# Reshaping a minibinder for a Synechococcus DUF2513 protein

The starting design is a 94-residue minibinder that lays its second and third helices against the strands and nearby loops of its target, a DUF2513 domain-containing protein from an unclassified Synechococcus. All structures and binding outcomes here are computed, and none is measured.

Target sequence: MFSDPFIDEQFIRKLLRDINERRNDLPLHDRKIWPDAPDKILDHLQIIIDHNLIEGALIPFRGERTICIDKITWQGEEVLNRSS

Starting design: SVQELKETLEEIADLANELESILKNRDFGDSEEDKKAKQQIRLKLIFLVQISDELREEAEEEIKKENPEEIREILEDLREARELLKELIEEVEQ

A model of the two together, with the target as the first chain:
């Protein structure tokens, strides 16, 4: 459970599910999973990294934010596996 | 040009191999902070290799289409990847 009530936990879980579907292909950069990767997704990936739900790195490239995703952490697995 | 694409890709491969060797052979320290810093550099290397491979594939397709404007754009992106690799090497050699 996140301590910040303004965090959209359902969207976080959606992104973690998207990453998990590609687990065997990791590491992948964001646009391999979300081809358009709008700011909303990138902002939430940063929240995911900040909460240690994945291991990843932010790399600016071509004047845009890019996030390379390595794996889902144990904490991320807990968020994925919650029933609610 | 096609020749410039080939030269830039070869340089990227050489720089990536150099950084891989540094990451494998150099002592980065034992703290959790040191381990995280090393892993951040490794992830950036992985990204730059992935994007360079994707750009190579795109370039091969655009060469078939005889699309020089797109080839030029791809070359600019490859040059950016090369420079980022050089910056990573400089960072770890400090």
């Amino acid at each position: 459970m996140f301590s910040d009530p303004f965090i959209d936990e359902q969207f976080i879980r959606k992104l973690l599910r998207d990453i998990n579907e590609r687990r065997n292909d990791l590491p992948l950069h964001d646009r391999k999973i979300w081809p358009d990767a709008p700011d909303k997704i990138l902002d939430h990936l940063q929240i995911i990294i900040d909460h240690n739900l994945i291991e990843g790195a932010l790399i600016p490239f071509r004047g845009e934010r890019t996030i390379c995703i390595d794996k889902i952490t144990w904490q991320g697995e807990e968020v994925l596996n919650r029933s609610s | 040009s096609v020749q410039e694409l080939k030269e830039t890709l070869e340089e990227i491969a050489d720089l990536a191999n150099e950084l891989e060797s540094i990451l494998k052979n150099r002592d980065f320290g034992d703290s959790e902070e040191d381990k995280k810093a090393k892993q951040q550099i490794r992830l950036k290397l992985i990204f730059l290799v992935q994007i360079s491979d994707e750009l190579r594939e795109e370039a091969e397709e655009e060469i078939k289409k005889e699309n020089p404007e797109e080839i030029r754009e791809i070359l600019e992106d490859l040059r950016e990847a090369r420079e980022l690799l050089k910056e990573l090497i400089e960072e770890v050699e400090q």

In the middle of binder helix 2, Leu43 and Phe47 rest on the target's strands, flanked by polar contacts from the binder's Gln39, Gln40, Gln50 and Glu54. Helix 3 meets target Phe61 and Arg62. Each variant is made from, and compared with, the best design so far, called the reference. At first this is the starting design.

## 1. What happens on changing leucine 43 to valine and glutamate 54 to aspartate?

The variant scores below the reference and is dropped. Both helix 2 side chains become shorter. Val43 keeps leucine's contacts with target Gly56, Ala57 and Asp70 and adds Cys68. Asp54 retains the salt bridge to target Lys32 but loses the hydrogen bond to His29. Reduced reach may be the cost, though either replacement could be responsible.

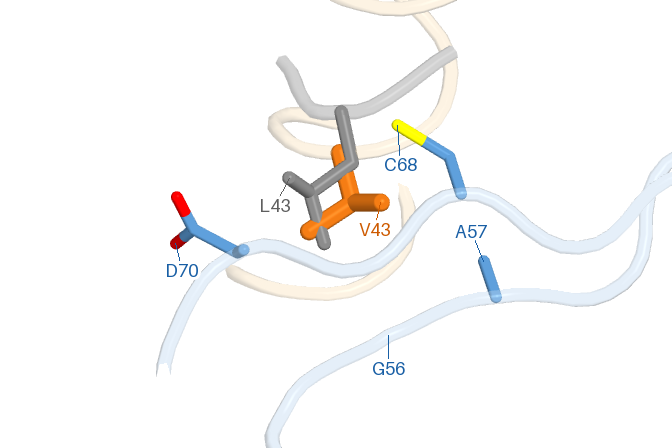
Leucine 43 (gray) to valine (orange), with target Gly56, Ala57, Cys68 and Asp70 in blue. These views use one predicted model apiece and draw its polar contacts as dashes; the text follows the consensus of the predictions, so the two can differ.

## 2. How does leucine 43 to phenylalanine fare?

This replacement is predicted to be very harmful. Leucine lies against target Gly56, Ala57 and Asp70, whereas the variant cannot be placed reliably on the target. A rigid ring may fit poorly so close to the strand backbone.

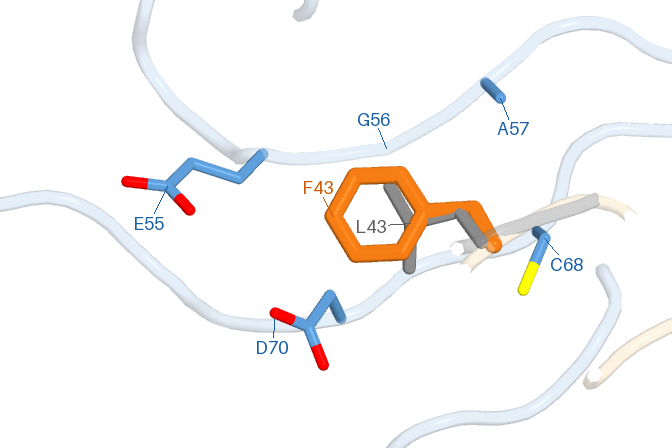
Leucine 43 to phenylalanine, beside target Glu55, Gly56, Ala57, Cys68 and Asp70.

## 3. What about leucine 43 to alanine with aspartate 77 to glutamate?

The modelled interaction gets weaker. Ala43 touches target Gly56 and Cys68 but gives up Ala57 and Asp70, and on helix 3, Glu77 loses aspartate's salt bridge to target Arg62. Binder Gln39 and Gln40 lose their hydrogen bonds, while binder Thr8 and Glu11 reach target Phe61. This variant cannot separate the effects of its replacements.

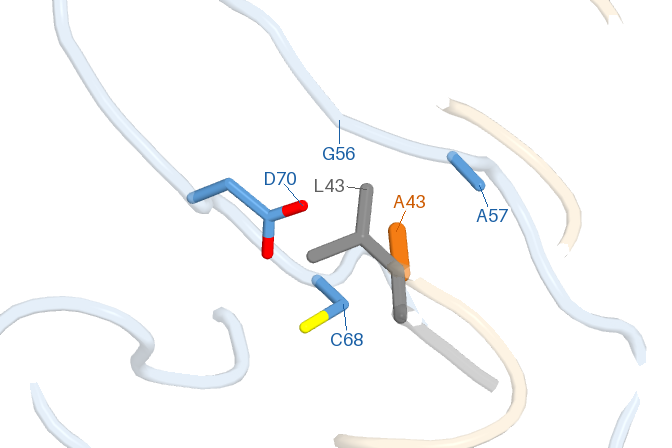
Leucine 43 to alanine, with target Gly56, Ala57, Cys68 and Asp70.

## 4. What does lysine 44 to leucine do?

It gives a design that is expected to be a weaker binder. Either side chain packs from helix 2 against target Ile59, but binder Gln40 now loses its contact with target Ala57. A hydrophobic partner need not call for leucine, since the carbon stem of lysine may already cover it well.

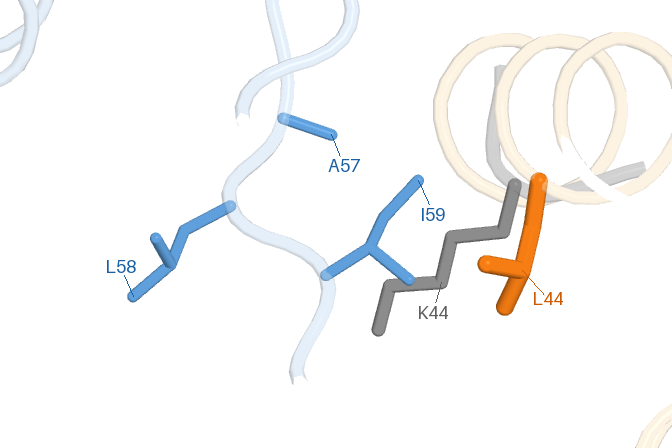
Lysine 44 to leucine, near target Ala57, Leu58 and Ile59.

## 5. What is the effect of leucine 43 to alanine alone?

The variant is inferior by the score. Ala43 still touches target Gly56 and Ala57 but no longer Asp70, and the binder shifts. Its Thr8 and Glu11 meet target Phe61, while its Gln39 and Asp77 let go of target Asp70 and Arg62, respectively. A methyl group seems too small to hold helix 2 in place, which could also account for variant 3.

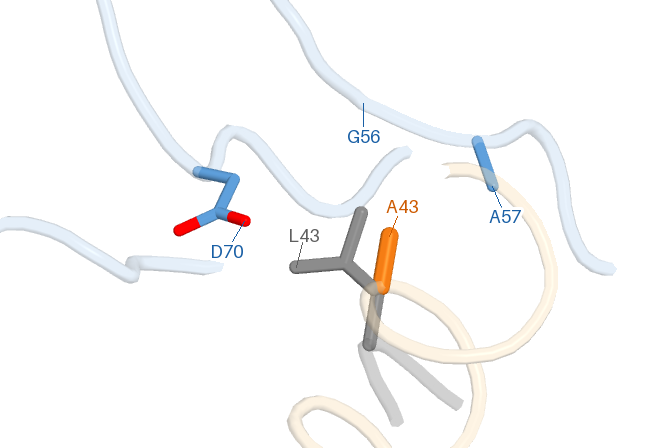
Leucine 43 to alanine, facing target Gly56, Ala57 and Asp70.

## 6. How do glutamine 50 to glutamate and glutamate 54 to histidine fare together?

The pair is predicted to be harmful. Gln50 donates a hydrogen bond to the backbone of target Pro27, which charged glutamate cannot do, and Glu50 only grazes target His29 and Lys32. His54 loses glutamate's bonds to those same residues. The binder also shifts, parting its Asp77 from target Arg62. Either replacement could loosen this end of helix 2.

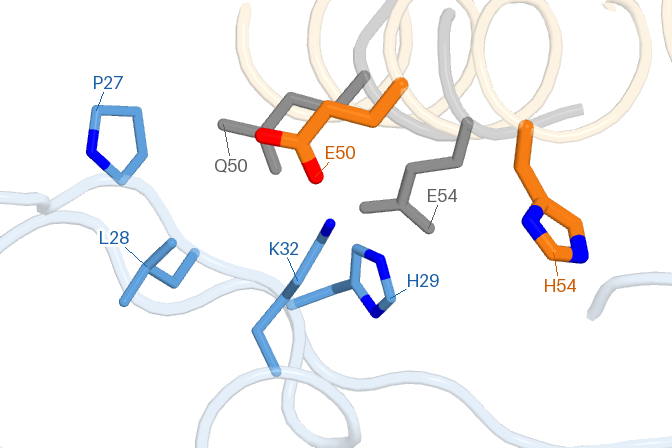
Glutamine 50 to glutamate and glutamate 54 to histidine, with target Pro27, Leu28, His29 and Lys32.

## 7. What follows from changing isoleucine 51 to threonine?

The design scores below the reference. Both residues touch target Phe61 from helix 2, so the contacts alone do not explain the result. The smaller, more polar threonine is plausibly a poorer partner for an aromatic ring.

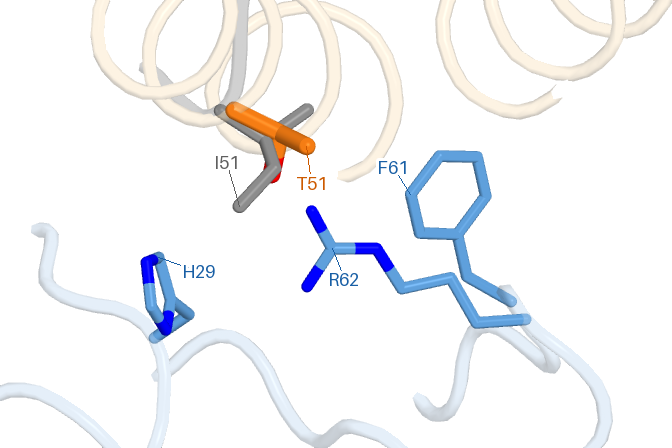
Isoleucine 51 to threonine, near target His29, Phe61 and Arg62.

## 8. How does the design respond to phenylalanine 47 to glutamine?

The modelled interaction gets much weaker. Phe47 sits at the center of the interface among target His29, Ile59, Phe61, Thr66 and Cys68, and with glutamine no dependable binding arrangement emerges. A polar amide probably cannot stand in for a broad ring on this largely nonpolar patch.

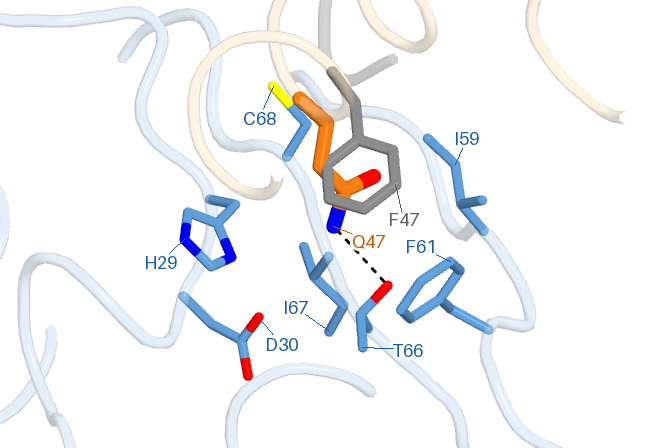
Phenylalanine 47 to glutamine, among target residues including His29, Ile59, Phe61, Thr66 and Cys68.

## 9. What does leucine 43 to tyrosine bring?

A weaker binder is expected. Tyr43 keeps leucine's partners, adds target Glu55 and Cys68, and hydrogen bonds to Glu55. However, the binder shifts, and its Gln39 and Gln40 lose their hydrogen bonds. The ring seems to fit only at its neighbors' expense, although the hydroxyl's bond may explain why tyrosine costs less than phenylalanine.

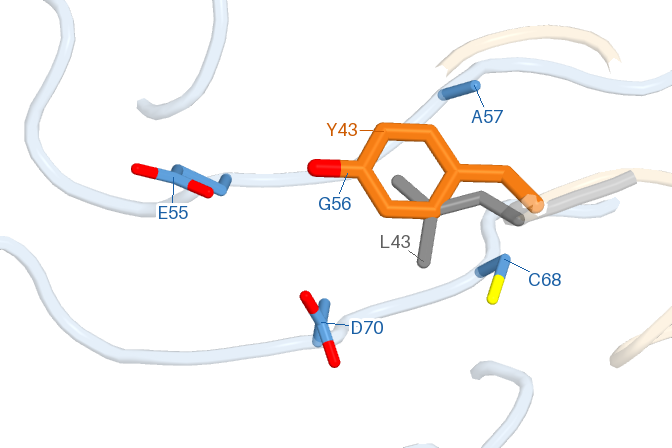
Leucine 43 to tyrosine, against target Glu55, Gly56, Ala57, Cys68 and Asp70.

## 10. And leucine 43 to lysine?

This variant scores far below the reference, and its position on the target is uncertain. Although target Asp70 is nearby, leucine also covers target Gly56 and Ala57, where burying a charged group is likely to be costly.

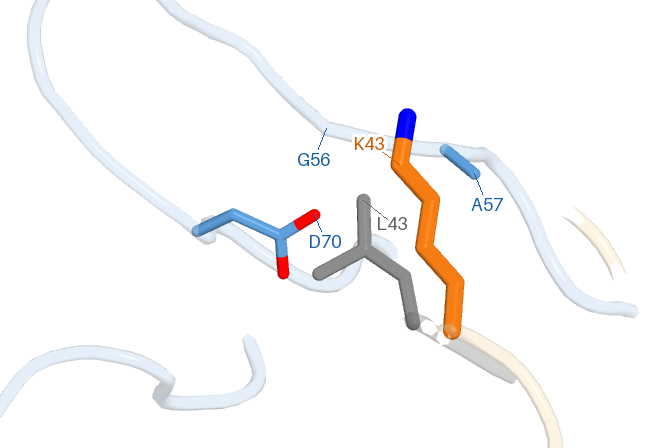
Leucine 43 to lysine, with target Gly56, Ala57 and Asp70.

## 11. What comes of glutamine 39 to methionine?

The replacement is predicted to be harmless, with no clear gain, so the reference stays. Glutamine's hydrogen bond to target Asp70 disappears, and Met39 only brushes target Glu55 and Asp70. This suggests that the bond, as glutamine makes it, contributes little.

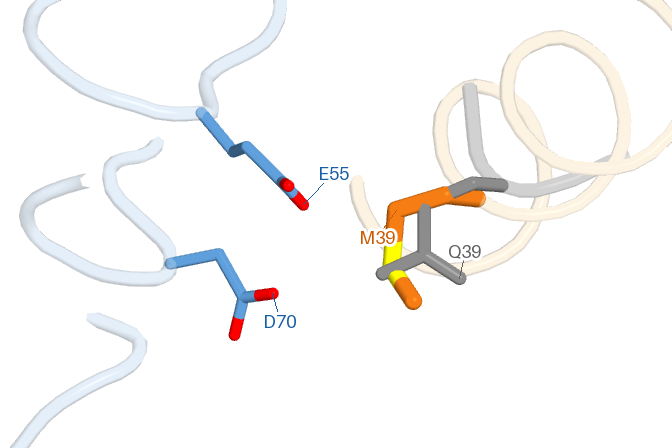
Glutamine 39 to methionine, near target Glu55 and Asp70.

## 12. How does aspartate 77 to serine fare?

It scores above the reference and is carried forward. Asp77 forms a salt bridge with target Arg62, whereas Ser77 has no lasting target contact. Binder Glu80 and Ala81 also lose contacts, but binder Glu7 now pairs with target Arg62, and binder Thr8 meets both Phe61 and Arg62. The small, neutral serine may let this part of the target settle differently against the binder. A salt bridge is evidently not always worth keeping.

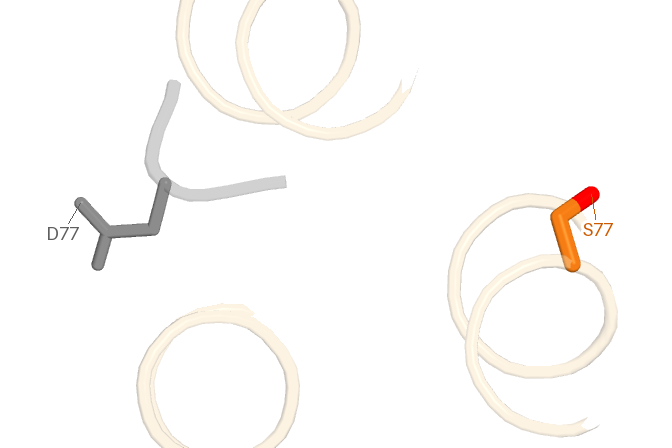
Aspartate 77 to serine, with the old binder laid onto the new pose and no target residue close enough to draw.

## 13. What happens on changing glutamine 39 to asparagine?

The modelled interaction gets stronger, and Asn39 joins Ser77 in the reference. The shorter amide keeps the hydrogen bond to target Asp70, and binder Leu43 gains contact with target Cys68. Since methionine loses that bond without penalty, the benefit may come from a closer seating of helix 2.

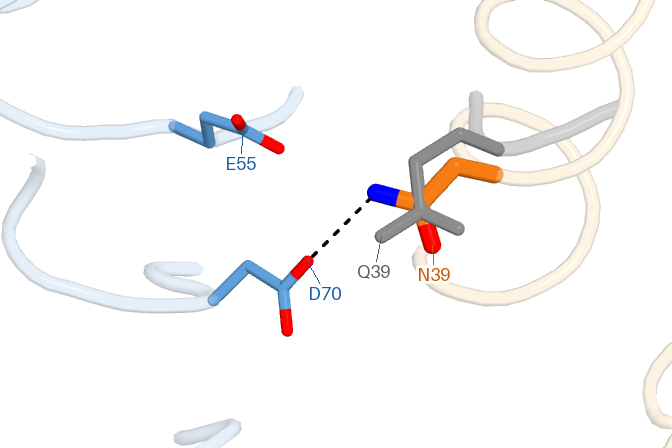
Glutamine 39 to asparagine, beside target Glu55 and Asp70.

## 14. What is the effect of phenylalanine 47 to asparagine?

By the score, the variant is far inferior and is not kept. Asn47 touches target His29, Ile59 and Cys68 but misses Phe61 and Thr66, and binder Glu54 loses its salt bridge to target Lys32. New contacts elsewhere, such as binder Leu15 on target Phe61, do not compensate. As with glutamine, the likely problem is the loss of a large nonpolar surface.

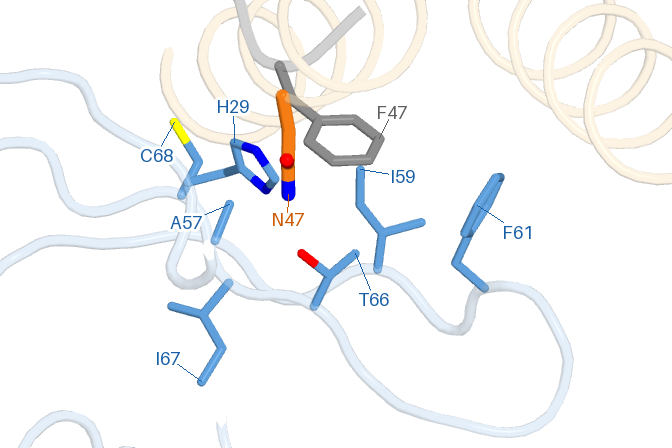
Phenylalanine 47 to asparagine, among target residues including His29, Ile59, Phe61, Thr66 and Cys68.

## 15. What about arginine 26 to histidine with isoleucine 46 to valine?

Together they are predicted to be helpful, and both enter the reference. Binder position 26 lies in a loop, with no stable target contact before or after. On helix 2, Val46 keeps isoleucine's contact with target Pro27 and adds Cys68. Binder Glu54 now packs against target Lys32, and binder Ser77 takes over target Arg62 from binder Glu7 and Thr8. Valine may allow a snugger fit, but neither replacement is tested alone.

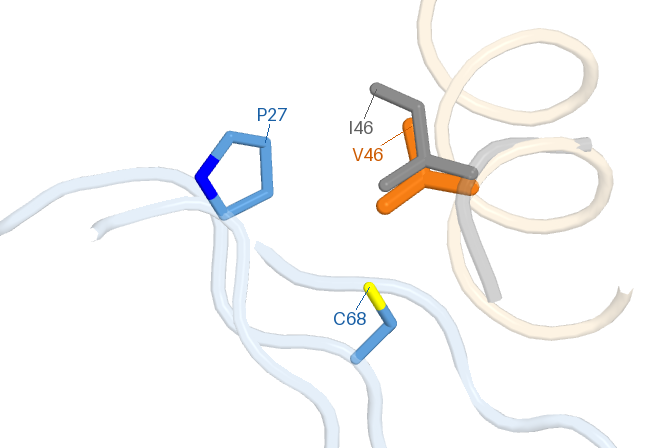
Isoleucine 46 to valine, with target Pro27 and Cys68.

## 16. What do valine 46 to isoleucine and serine 77 to aspartate do?

Restoring these starting residues makes the modelled interaction weaker, so the reference stands. Ile46 touches target Pro27 but loses Cys68. Asp77 forms a salt bridge to target Arg62 in place of serine's hydrogen bond and loses contact with Phe61. Binder Gln50 and Glu54 also stop packing against target Lys32. The result agrees with variants 12 and 15, without showing how much each position matters.

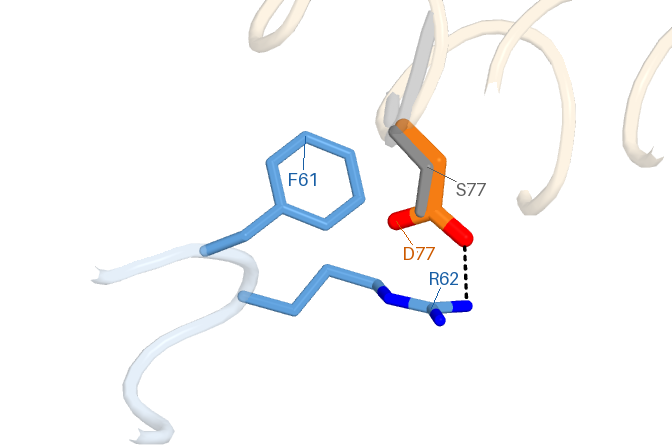
Serine 77 to aspartate, next to target Phe61 and Arg62.

## 17. How do leucine 43 to arginine and glutamate 54 to phenylalanine fare?

The variant is expected to be a much weaker binder. No trustworthy complex is predicted once Leu43's nonpolar packing and Glu54's bonds to target His29 and Lys32 are given up. Arginine may share lysine's difficulty at position 43, though Phe54 could contribute as well.

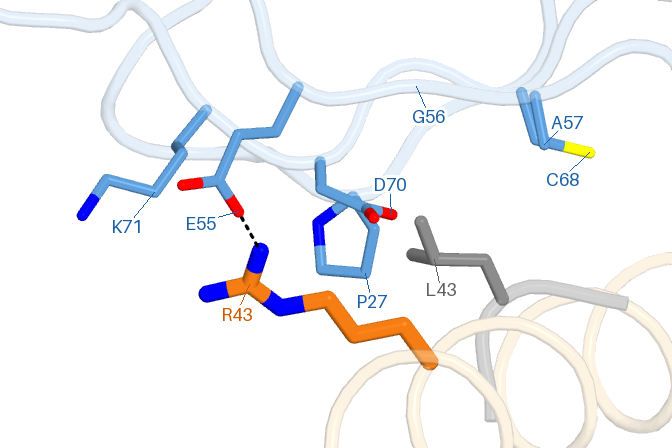
Leucine 43 to arginine, with target residues including Pro27, Gly56, Ala57, Cys68 and Asp70.

## 18. What follows from changing glutamate 54 to glycine?

The replacement is predicted to be harmful and is dropped. With no side chain, Gly54 loses the hydrogen bond to target His29 and the salt bridge and packing with Lys32. Binder Val46 leaves target Cys68, and target Arg62 passes from binder Ser77 to binder Glu7 and Thr8. The lost polar contacts probably matter, and glycine may also destabilize the helix.

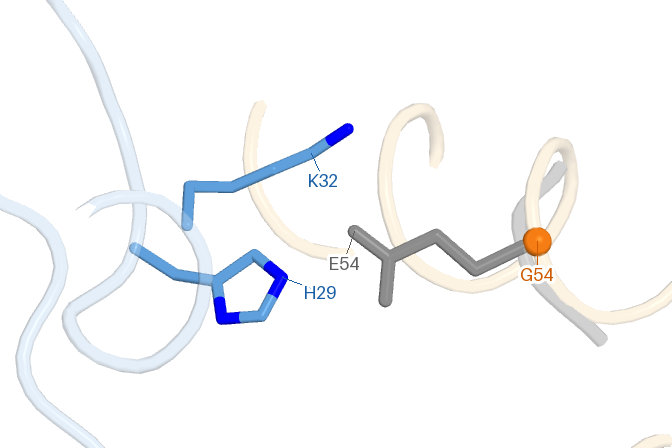
Glutamate 54 to glycine, near target His29 and Lys32.

## Which design is best overall?

Variant 15 is the best, scoring far above the starting design with a confidently predicted interface. It carries arginine 26 to histidine, glutamine 39 to asparagine, isoleucine 46 to valine and aspartate 77 to serine.

Final design: SVQELKETLEEIADLANELESILKNHDFGDSEEDKKAKNQIRLKLVFLVQISDELREEAEEEIKKENPEEIREILESLREARELLKELIEEVEQ

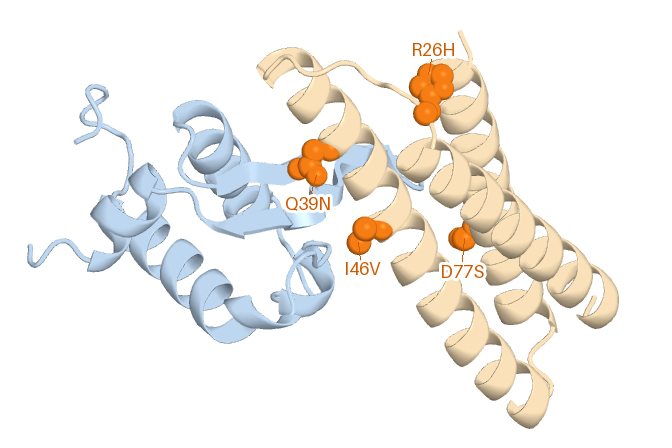
The whole final complex, with the target in pale blue, the binder in pale orange and the side chains that differ from the start as orange spheres.

## What does this target want from a binder?

The predictions favor a closely fitted nonpolar center on helix 2. Binder position 47 suits phenylalanine, spread across target His29, Ile59, Phe61, Thr66 and Cys68. Position 43 suits a medium aliphatic side chain over target Gly56 and Ala57, with leucine ahead of every alternative tried. Beside them, binder Ile51 covers target Phe61, binder Lys44 lies along target Ile59, and binder Val46, favored in combination with His26, meets target Pro27 and Cys68.

Around this center, the predictions favor polar groups of suitable reach: a short amide at binder position 39 for target Asp70, glutamines at 40 and 50 for the target's backbone, and glutamate at 54 for target His29 and Lys32. On helix 3, neutral serine is preferred to aspartate at 77, while binder Glu80, Ala81 and Leu84 gather around target Phe61.

The largest predicted penalties come from polar amides at 47 and from phenylalanine or a positive charge at 43. The predictions also disfavor alanine or tyrosine at 43, leucine at 44, threonine at 51 and glycine at 54. An added contact or salt bridge is best judged together with what it changes across the rest of the interface.